# Side-chain changes in an antibody Fv modelled against acyl carrier protein

The target was acyl carrier protein from Lactobacillus johnsonii, a small acidic protein that carries growing fatty acid chains.

Target sequence: MTEEEIFNKIADMISERFSIDRDKITKDLNFQNDLDADSIDFVELVMDLEDTFGAEIPDDDAEKLQTVGEAVEYIKSHQN

Starting Fv: VH: QVQLQESGAEVMKPGASVKISCKATGYTLSRYSYEWVKQRPGHGLEWIGEIFTRRGLTYYNEKFKGKATFTADTSSNTAYMQLSSLTSEDSAVYYCARTYKTEQYWGQGTTLTVSS VL: DIELTQSPATLSVTPGDSVSLSCRASQSVRRSLHWYQQKSHESPRLLIKYASTLESGIPSRFSGSGSGTDFTLSINSVETEDFGMYFCQQRSQIPRTFGGGTKLEIK

The two are predicted to dock like this:
Amino acid sequence: MTEEEIFNKIADMISERFSIDRDKITKDLNFQNDLDADSIDFVELVMDLEDTFGAEIPDDDAEKLQTVGEAVEYIKSHQN
Amino acid sequence: QVQLQESGAEVMKPGASVKISCKATGYTLSRYSYEWVKQRPGHGLEWIGEIFTRRGLTYYNEKFKGKATFTADTSSNTAYMQLSSLTSEDSAVYYCARTYKTEQYWGQGTTLTVSS
Amino acid sequence: DIELTQSPATLSVTPGDSVSLSCRASQSVRRSLHWYQQKSHESPRLLIKYASTLESGIPSRFSGSGSGTDFTLSINSVETEDFGMYFCQQRSQIPRTFGGGTKLEIK
């Protein structure tokens, strides 16, 4: 998948899950600060990423993902 | 379709323990979480907590720490809640629920009656 | 814990009436307020998520509004299948909490 395709999937997922206007989602969006997510919400978001992309995201990697852009880069770099 | 099937109704004596199960079927998704909710007439709905089966993470409402214990068997897509030291205040309907993608799925409820 | 207060406790209406149910939070839950329907002897069913987003498969006569501490569930032209209990839930903080419910019953 291209970077653009990955971004669009992540942005659609966030828009749907948190009921946020799709046009307001950028690579700079911060999961904790901009989504007001608690620790449960973040774990759920990571699990949604794994399901959507058929990936496994170790806890050490997951805790480093702070923005949409970082998630896009992670998915892009871990696809075969 | 995802379906959540809970174990059957239980009648227990005070001081006993009980283990309620919640099995997911329809999709083989061992990666999702299970939430537990207590419903008692006059007390409404109470969130007990949540277990993330793949990660082994548990989150408890402080009110239920020491009362409820969550476990799971990821190979069978089944979550469990054990309630210990039962009292009449534990008599309720217990629901499991889980979110799959953007949809929420609920079990049918397990009725627990604790009487002497 | 965030306390949710629902009012009124009971609404008695005739099919075709339009109604509004209130949920007030003890502190801001921003938009993280969700509405559930529960019919007799059934599990709760999610209607509205994030204050105003209609869950898939829920009729468009249901709508939600509000943010912060004051929230409203509206039912436009109540149908006979709508009678039952309605609960609000906040998911802004742990523990998640529910309101005490509003019973919608036939007049």
């Amino acid at each position: 998948m291209t970077e653009e395709e990955i971004f669009n999937k992540i942005a659609d997922m966030i828009s749907e899950r948190f009921s946020i206007d799709r046009d307001k989602i950028t690579k700079d969006l911060n999961f904790q600060n901009d989504l007001d997510a608690d620790s449960i919400d973040f774990v759920e978001l990571v699990m949604d990423l794994e399901d959507t992309f058929g990936a496994e995201i170790p806890d050490d990697d997951a805790e480093k993902l702070q923005t949409v852009g970082e998630a896009v880069e992670y998915i892009k770099s871990h696809q075969n | 379709q995802v379906q959540l099937q809970e174990s059957g109704a239980e009648v227990m004596k005070p001081g006993a323990s009980v283990k309620i199960s919640c099995k997911a079927t329809g999709y083989t998704l061992s990666r999702y979480s299970y939430e537990w909710v207590k419903q008692r007439p006059g007390h409404g709905l109470e969130w007990i907590g949540e277990i993330f089966t793949r990660r082994g993470l548990t989150y408890y409402n402080e009110k239920f720490k020491g009362k409820a214990t969550f476990t799971a068997d990821t190979s069978s897509n089944t979550a469990y809640m054990q309630l210990s030291s039962l009292t009449s205040e534990d008599s309720a309907v217990y629901y499991c629920a889980r979110t799959y993608k953007t949809e929420q799925y609920w079990g049918q409820g397990t009725t627990l009656t604790v009487s002497s | 814990d965030i306390e949710l207060t629902q009012s009124p406790a009971t609404l008695s209406v005739t099919p075709g009436d339009s109604v509004s149910l209130s949920c007030r939070a003890s502190q801001s839950v921003r938009r993280s307020l969700h509405w559930y329907q529960q019919k007799s002897h059934e599990s709760p069913r999610l209607l509205i998520k994030y204050a105003s987003t209609l869950e898939s498969g829920i009729p468009s006569r249901f709508s939600g509004s509000g943010s912060g501490t004051d929230f409203t569930l509206s039912i436009n032209s109540v149908e006979t299948e709508d009678f039952g209990m309605y609960f609000c839930q906040q998911r802004s903080q742990i523990p998640r909490t529910f309101g005490g419910g509003t019973k919608l019953e036939i007049k």

The site centred on the target helix from Ser39 to Thr52, where Ile40, Val43 and Met47 lay among acidic residues. It extended to Glu16 through Ser19, Asp36, Asp38 and Glu56 through Asp59. All structures and binding outcomes were computed, and none was tested by experiment.

Binder residues are marked HC (heavy chain) or LC (light chain) and numbered sequentially along each chain; unmarked residues belong to the target. Each mutant was made from and compared with the template, the best design up to that point.

## HC Tyr100 to Gln, LC Arg91 to Phe, LC Arg96 to Met

This mutant scored far below the template and could not be placed reliably on the target. In CDR-L3, LC Arg96 had formed salt bridges with Asp38 and Asp41, which neutral methionine cannot do. That loss was a plausible cause, as the other replaced residues had made only marginal contact.

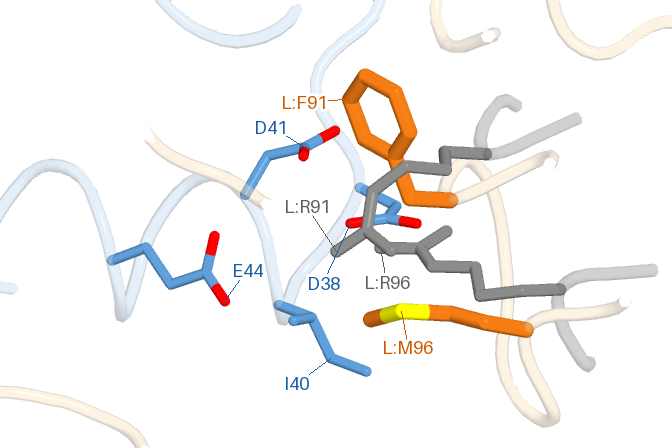
LC Arg96 to Met and LC Arg91 to Phe near Asp38, Ile40, Asp41 and Glu44, with old side chains gray, new ones orange and target residues blue. Throughout, dashed lines are the polar contacts of just the one model drawn; some don't hold up in repeat predictions, and the text doesn't count them.

## HC Tyr32 to Phe, HC Tyr59 to Asn, LC Ser92 to Val

Predicted binding was greatly reduced, and no dependable pose emerged. HC Tyr59 in CDR-H2 had packed against Ile40, which small, polar asparagine would probably cover poorly. The other positions had only grazed the target.

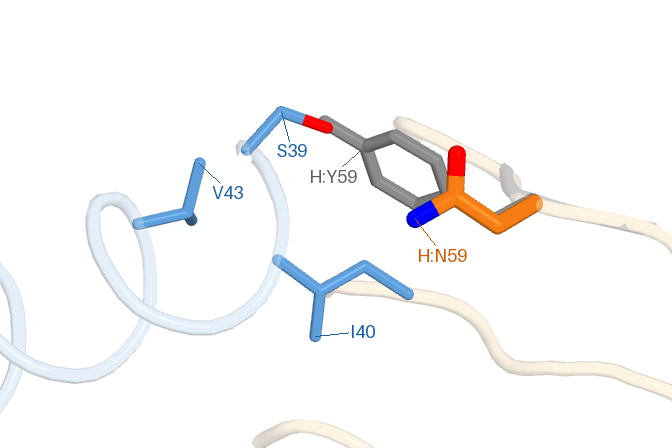
HC Tyr59 to Asn, overlaid on the template's pose, near Ser39, Ile40 and Val43.

## HC Arg31 to His, LC Arg30 to Lys, LC Ile94 to Gln

The mutant was a far better predicted binder and became the template. LC Gln94 in CDR-L3 kept the isoleucine's packing on Ile40 and added hydrogen bonds to Asp38 and Ser39, suggesting that an amide suited this polar edge. HC His31 packed on Met47, which the arginine had only brushed, while LC Lys30 stayed against Asp36 without the former salt bridge. The individual contributions were not separated.

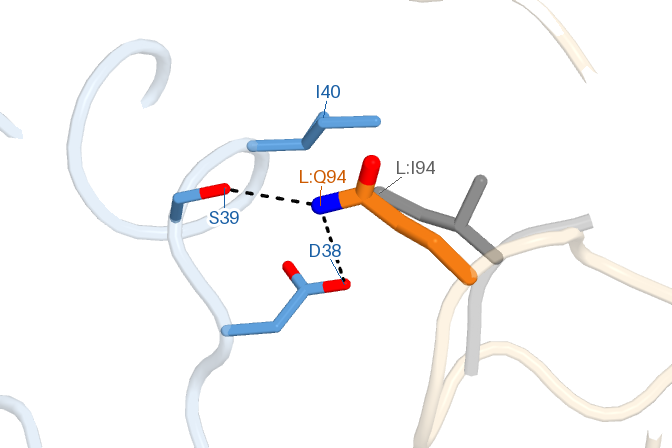
LC Ile94 to Gln beside Asp38, Ser39 and Ile40.

## HC His31 to Tyr, HC Lys101 to Arg, LC Tyr50 to His

Predicted affinity was lower. In CDR-H3, HC Arg101 traded the lysine's salt bridge with Asp51 for a hydrogen bond to Thr52, so retaining the charge did not retain the pairing. HC Tyr31 packed on Asp51 instead of Met47. In CDR-L2, LC His50 gained a hydrogen bond to Ser19 but lost contact with Arg17.

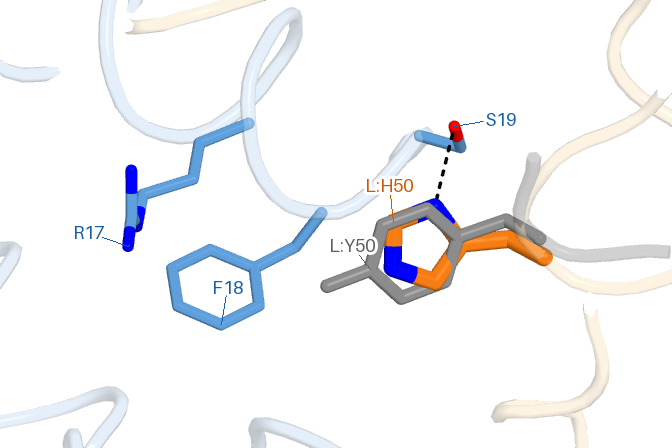
LC Tyr50 to His beside Arg17, Phe18 and Ser19.

## HC Lys101 to Asn, LC Lys30 to Arg, LC Gln94 to Ile

By the model, this mutant was much less likely to bind. Neutral HC Asn101 lost the Asp51 salt bridge, and LC Ile94 packed on Ile40 without hydrogen bonding to Asp38 or Ser39. Either loss could have mattered more than LC Arg30, which still lay against Asp36.

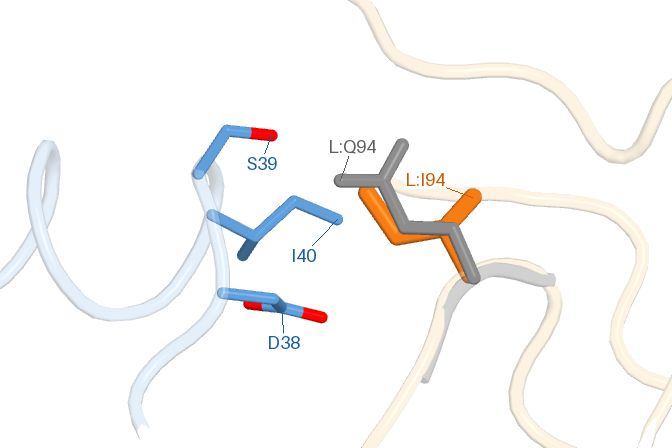
LC Gln94 to Ile near Asp38, Ser39 and Ile40.

## HC Arg55 to Ile, HC Tyr59 to Glu, LC Ser92 to Gly

The mutant fell far below the template in the predictions, with its placement uncertain. HC Arg55 in CDR-H2 had packed on Met47, paired with Glu50 and Asp59, and hydrogen bonded to the Ile57 backbone. Isoleucine could supply none of those polar bonds, and HC Glu59 put negative charge where a ring had covered Ile40.

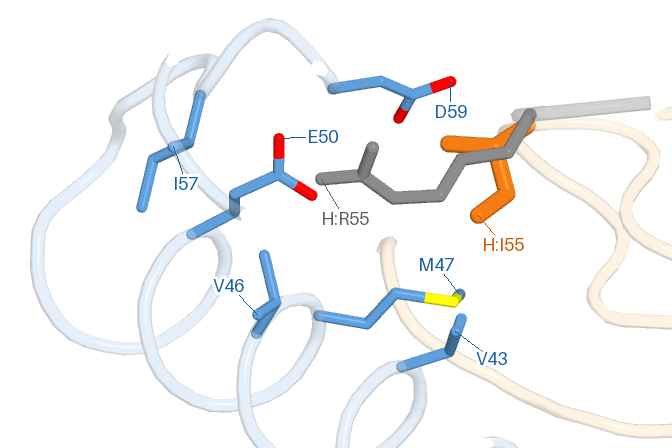
HC Arg55 to Ile, overlaid on the template's pose, near Met47, Glu50, Ile57 and Asp59.

## HC Arg55 to Trp, LC Arg31 to Lys, LC Ser92 to Gly

This was a poorer predicted binder. HC Trp55 packed on Val43, Val46 and Asp59, which apparently did not make up for the arginine's salt bridges and backbone bond. In CDR-L1, LC Lys31 also lost the hydrogen bond to the Ser19 backbone, while LC Gly92 gave up only faint contacts.

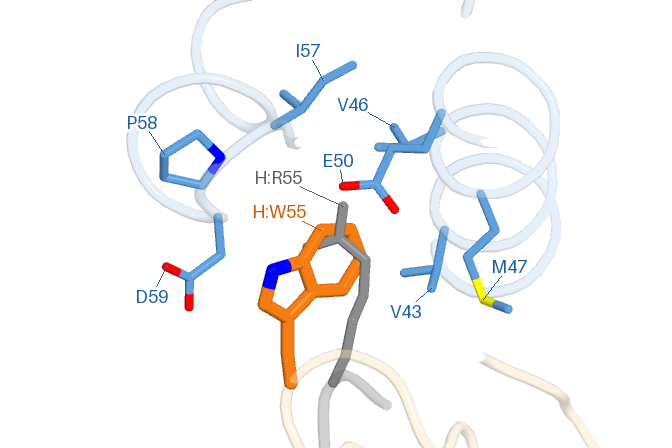
HC Arg55 to Trp near Val43, Val46, Glu50 and Asp59.

## LC Thr53 to Ile, LC Gln94 to Leu

Predicted binding was sharply reduced. LC Ile53 in CDR-L2 lacked the hydroxyl that had bonded to Ser19. LC Leu94 packed on Asp38 and Ile40 but made no hydrogen bonds, so both changes left polar target groups without their former partners.

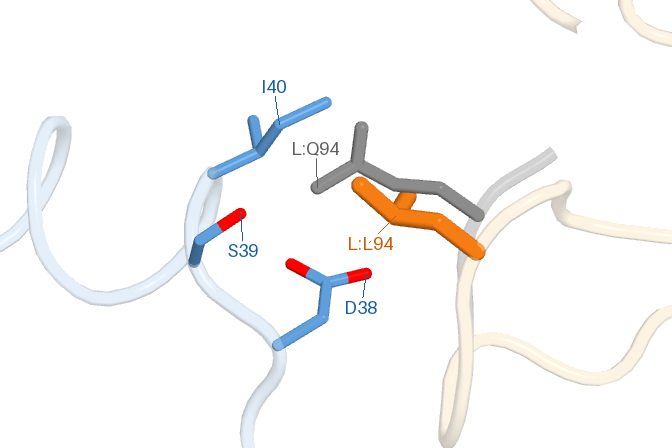
LC Gln94 to Leu beside Asp38, Ser39 and Ile40.

## HC Tyr59 to His, LC Arg31 to Lys

The mutant scored well below the template, a large drop, and the model settled on no clear pose. Histidine offered Ile40 a smaller, more polar ring. LC Lys31 had appeared earlier in a mutant that still docked, which cast more suspicion on the HC change.

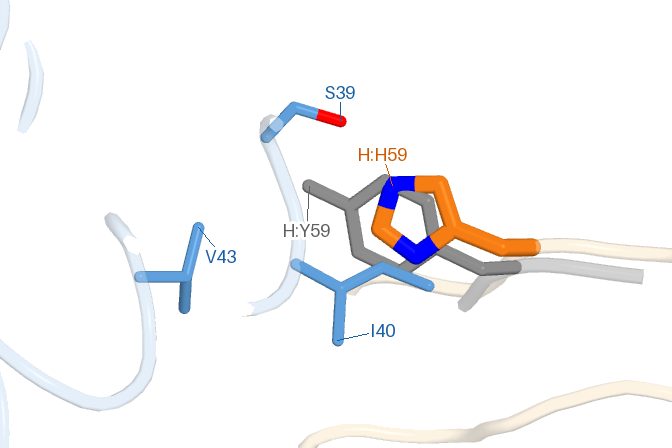
HC Tyr59 to His near Ser39, Ile40 and Val43.

## HC His31 to Phe, HC Tyr59 to Leu

Predicted affinity was much lower. HC Phe31 in CDR-H1 lost the Met47 packing and found no lasting replacement. HC Leu59 still packed on Ile40, consistent with a need for nonpolar surface there, although whether it matched tyrosine remained unclear.

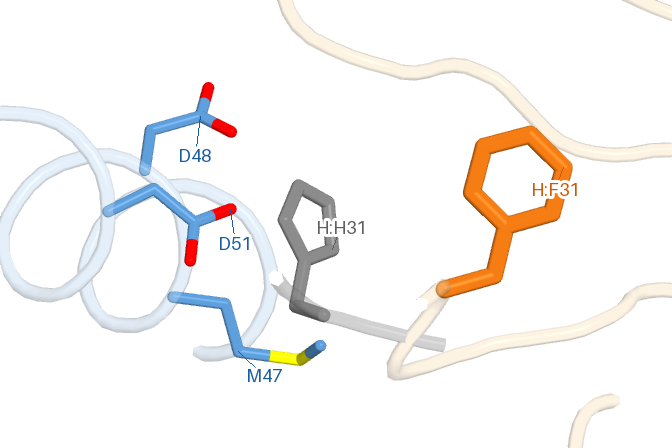
HC His31 to Phe near Met47, Asp48 and Asp51.

## LC Thr53 to Val, LC Gln94 to Glu

The model rated this mutant less likely to bind. Both changes preserved shape but altered chemistry. LC Val53 touched Ser19 without hydrogen bonding. LC Glu94 kept the Ser39 bond and Ile40 packing, but replaced the bond to Asp38 with a probably repulsive pairing of negative charges.

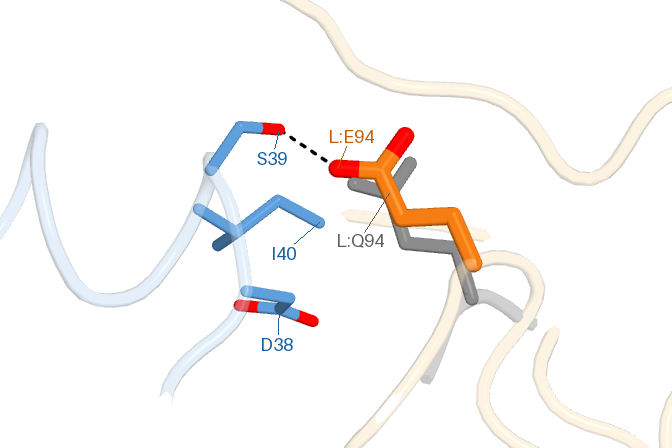
LC Gln94 to Glu beside Asp38, Ser39 and Ile40.

## HC Phe52 to Tyr, LC Ser32 to Ile

Predicted binding was heavily reduced, and no trustworthy complex was obtained. HC Phe52 in CDR-H2 had rested on Ile40, Val43, Glu44 and Met47, where an added hydroxyl may not have fitted. Alternatively, bulky LC Ile32 may have crowded CDR-L1 near Asp36.

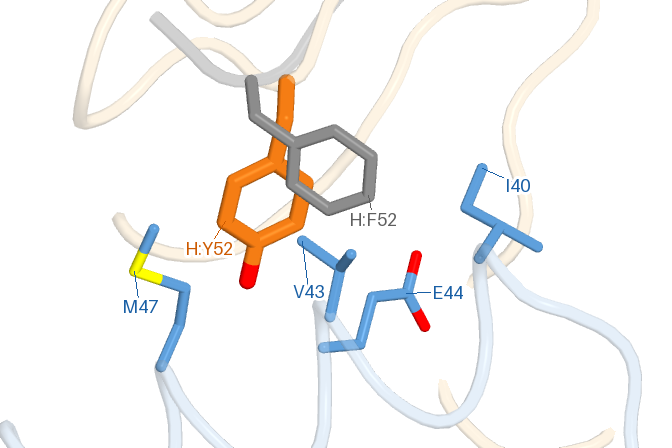
HC Phe52 to Tyr near Ile40, Val43, Glu44 and Met47.

## HC Ser30 to Gly, HC Tyr32 to Gln, LC Gln93 to Leu

Predicted binding was essentially unchanged, and the template was retained. HC Gly30 lost the serine's hydrogen bond to Asp51, but a new backbone hydrogen bond between HC His31 and Asp51 may have compensated. The other changes removed only glancing contacts with Met47 and Asp38.

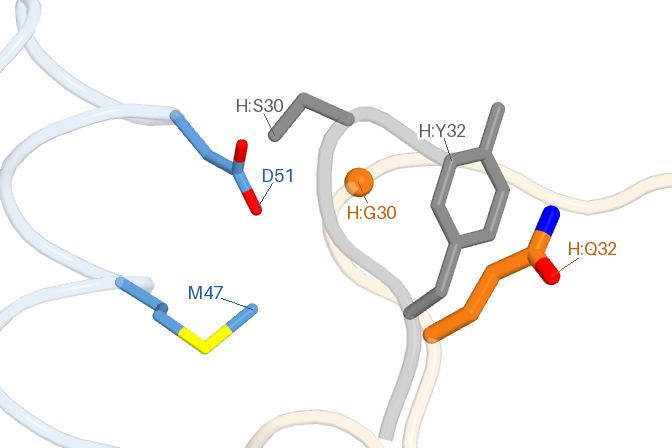
HC Ser30 to Gly and HC Tyr32 to Gln near Met47 and Asp51.

## LC Tyr50 to Leu, LC Gln94 to Pro

This mutant was a much poorer predicted binder. Where the tyrosine had spanned Arg17, Phe18 and Ser19, LC Leu50 reached only Phe18. LC Pro94 packed on Asp38 and Ile40 but, like the other nonpolar residues tried there, lacked glutamine's hydrogen bonds.

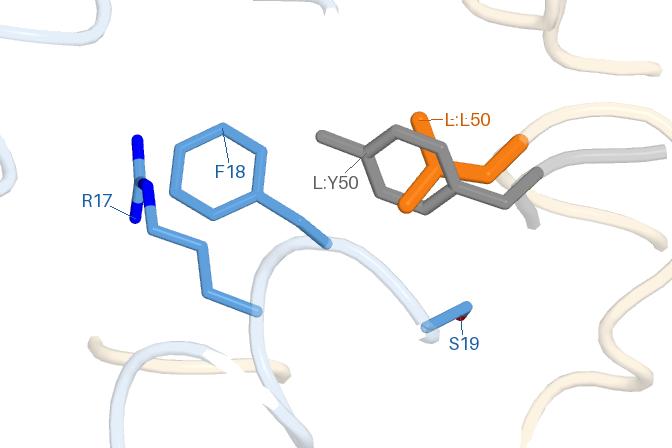
LC Tyr50 to Leu beside Arg17, Phe18 and Ser19.

## LC Glu55 to Leu, LC Gln93 to Ser

Predicted binding was improved, and the mutant became the template. The changed residues' own contacts did not explain this: LC position 55 in CDR-L2 stayed clear of the target, and LC position 93 still only skimmed Asp38. Elsewhere, HC Tyr32 gained packing and a hydrogen bond with Asp51, and LC Arg31 gained a backbone hydrogen bond with Asp36. Removing a negative charge may also have helped against this acidic target.

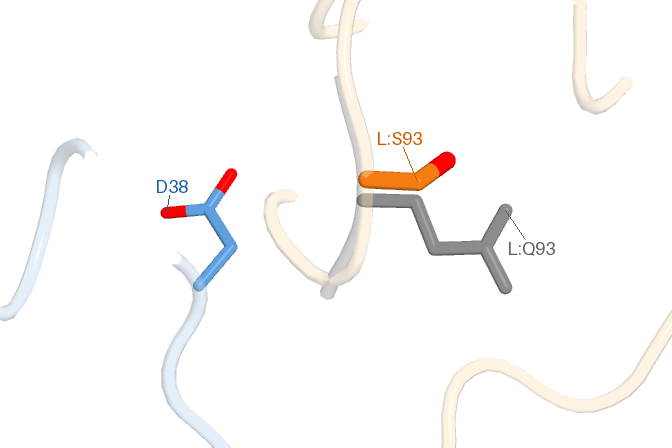
LC Gln93 to Ser near Asp38.

## HC Leu57 to Gln, LC Arg31 to Gly

The mutant scored below the new template. Polar HC Gln57 in CDR-H2 gave up the leucine's packing on Val43. LC Gly31 kept the backbone bond with Asp36 but, having no side chain, lost the Asp36 salt bridge and the bond to Ser19. LC Gln94 also lost its bond to Asp38.

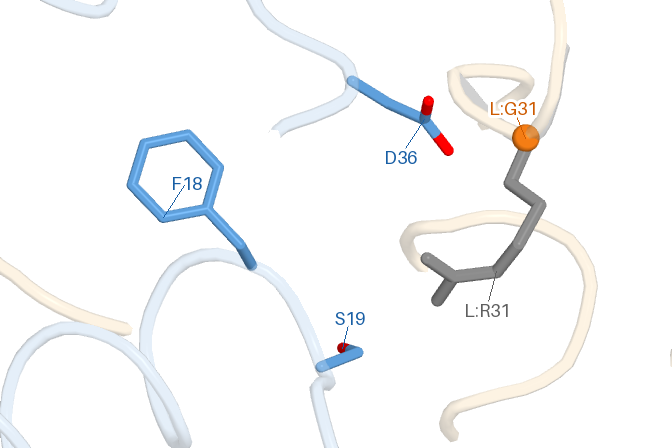
LC Arg31 to Gly near Phe18, Ser19 and Asp36.

## HC Tyr32 to Phe, LC Tyr50 to Thr

Predicted affinity was far lower. Without a hydroxyl, HC Phe32 lost the Asp51 hydrogen bond, and it scarcely reached Met47. Short LC Thr50 bonded to Ser19 but no longer covered Phe18. HC Phe52 and HC Arg55 also lost their packing on Met47, suggesting a wider loosening.

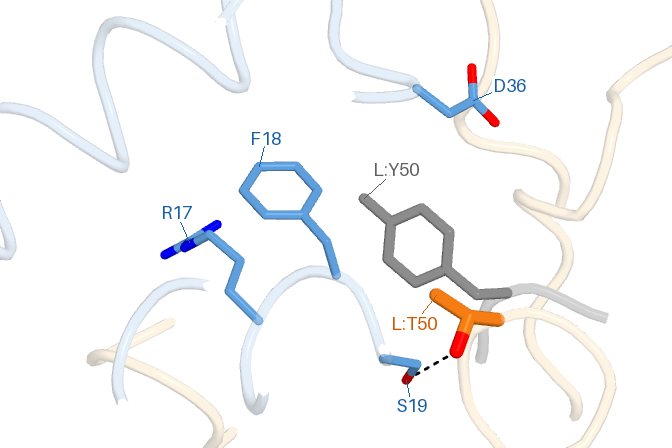
LC Tyr50 to Thr near Arg17, Phe18, Ser19 and Asp36.

## LC Ser32 to Arg, LC Thr53 to Lys

Binding was far less likely, by the model, even though LC Arg32 gained a salt bridge with Asp41 and packing on Phe18. LC Lys53 lost the Ser19 hydrogen bond and only brushed Glu16, and contacts with Met47 and Asp36 were lost elsewhere. Added positive charge apparently did not offset the disturbed fit.

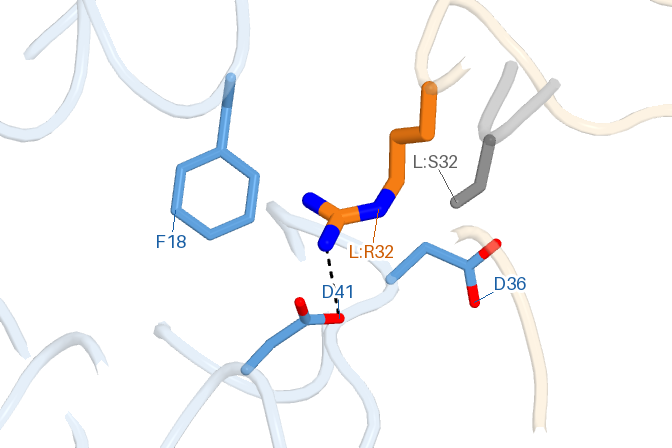
LC Ser32 to Arg beside Phe18, Asp36 and Asp41.

## The final design and the target's preferences

The best design carried HC Arg31 to His, LC Arg30 to Lys, LC Glu55 to Leu, LC Gln93 to Ser and LC Ile94 to Gln. It was a far better predicted binder than the starting Fv, with a confidently modelled interface.

Final Fv: VH: QVQLQESGAEVMKPGASVKISCKATGYTLSHYSYEWVKQRPGHGLEWIGEIFTRRGLTYYNEKFKGKATFTADTSSNTAYMQLSSLTSEDSAVYYCARTYKTEQYWGQGTTLTVSS VL: DIELTQSPATLSVTPGDSVSLSCRASQSVKRSLHWYQQKSHESPRLLIKYASTLLSGIPSRFSGSGSGTDFTLSINSVETEDFGMYFCQQRSSQPRTFGGGTKLEIK

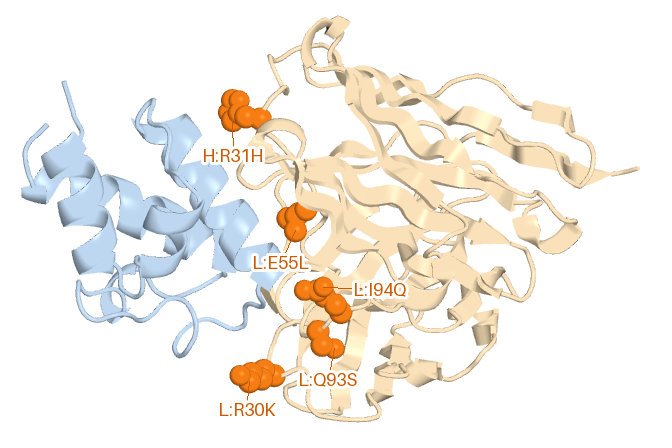
The final complex, with the target pale blue, the binder pale orange and side chains that differ from the start as orange spheres.

Because changes were made in groups, preferences at single positions remained inferences. The predictions favored aromatic and aliphatic cover for Ile40, Val43 and Met47, supplied by HC Trp47, HC Phe52, HC Leu57 and HC Tyr59, and a broad ring at LC Tyr50 over Phe18 and Ser19.

Around this core they favored precisely placed positive charges: LC Arg96 at Asp38 and Asp41, HC Arg55 at Glu50 and Asp59, HC Lys101 at Asp51 and LC Arg31 at Asp36. Neutral hydrogen bonding groups completed the interface, with LC Gln94 at Asp38 and Ser39, LC Thr53 at Ser19 and, in the later template, HC Tyr32 at Asp51.

The predictions disfavored nonpolar replacements for these polar partners, an acidic residue beside Asp38, more polar side chains over the hydrophobic patch, and extra positive charge at the expense of existing contacts.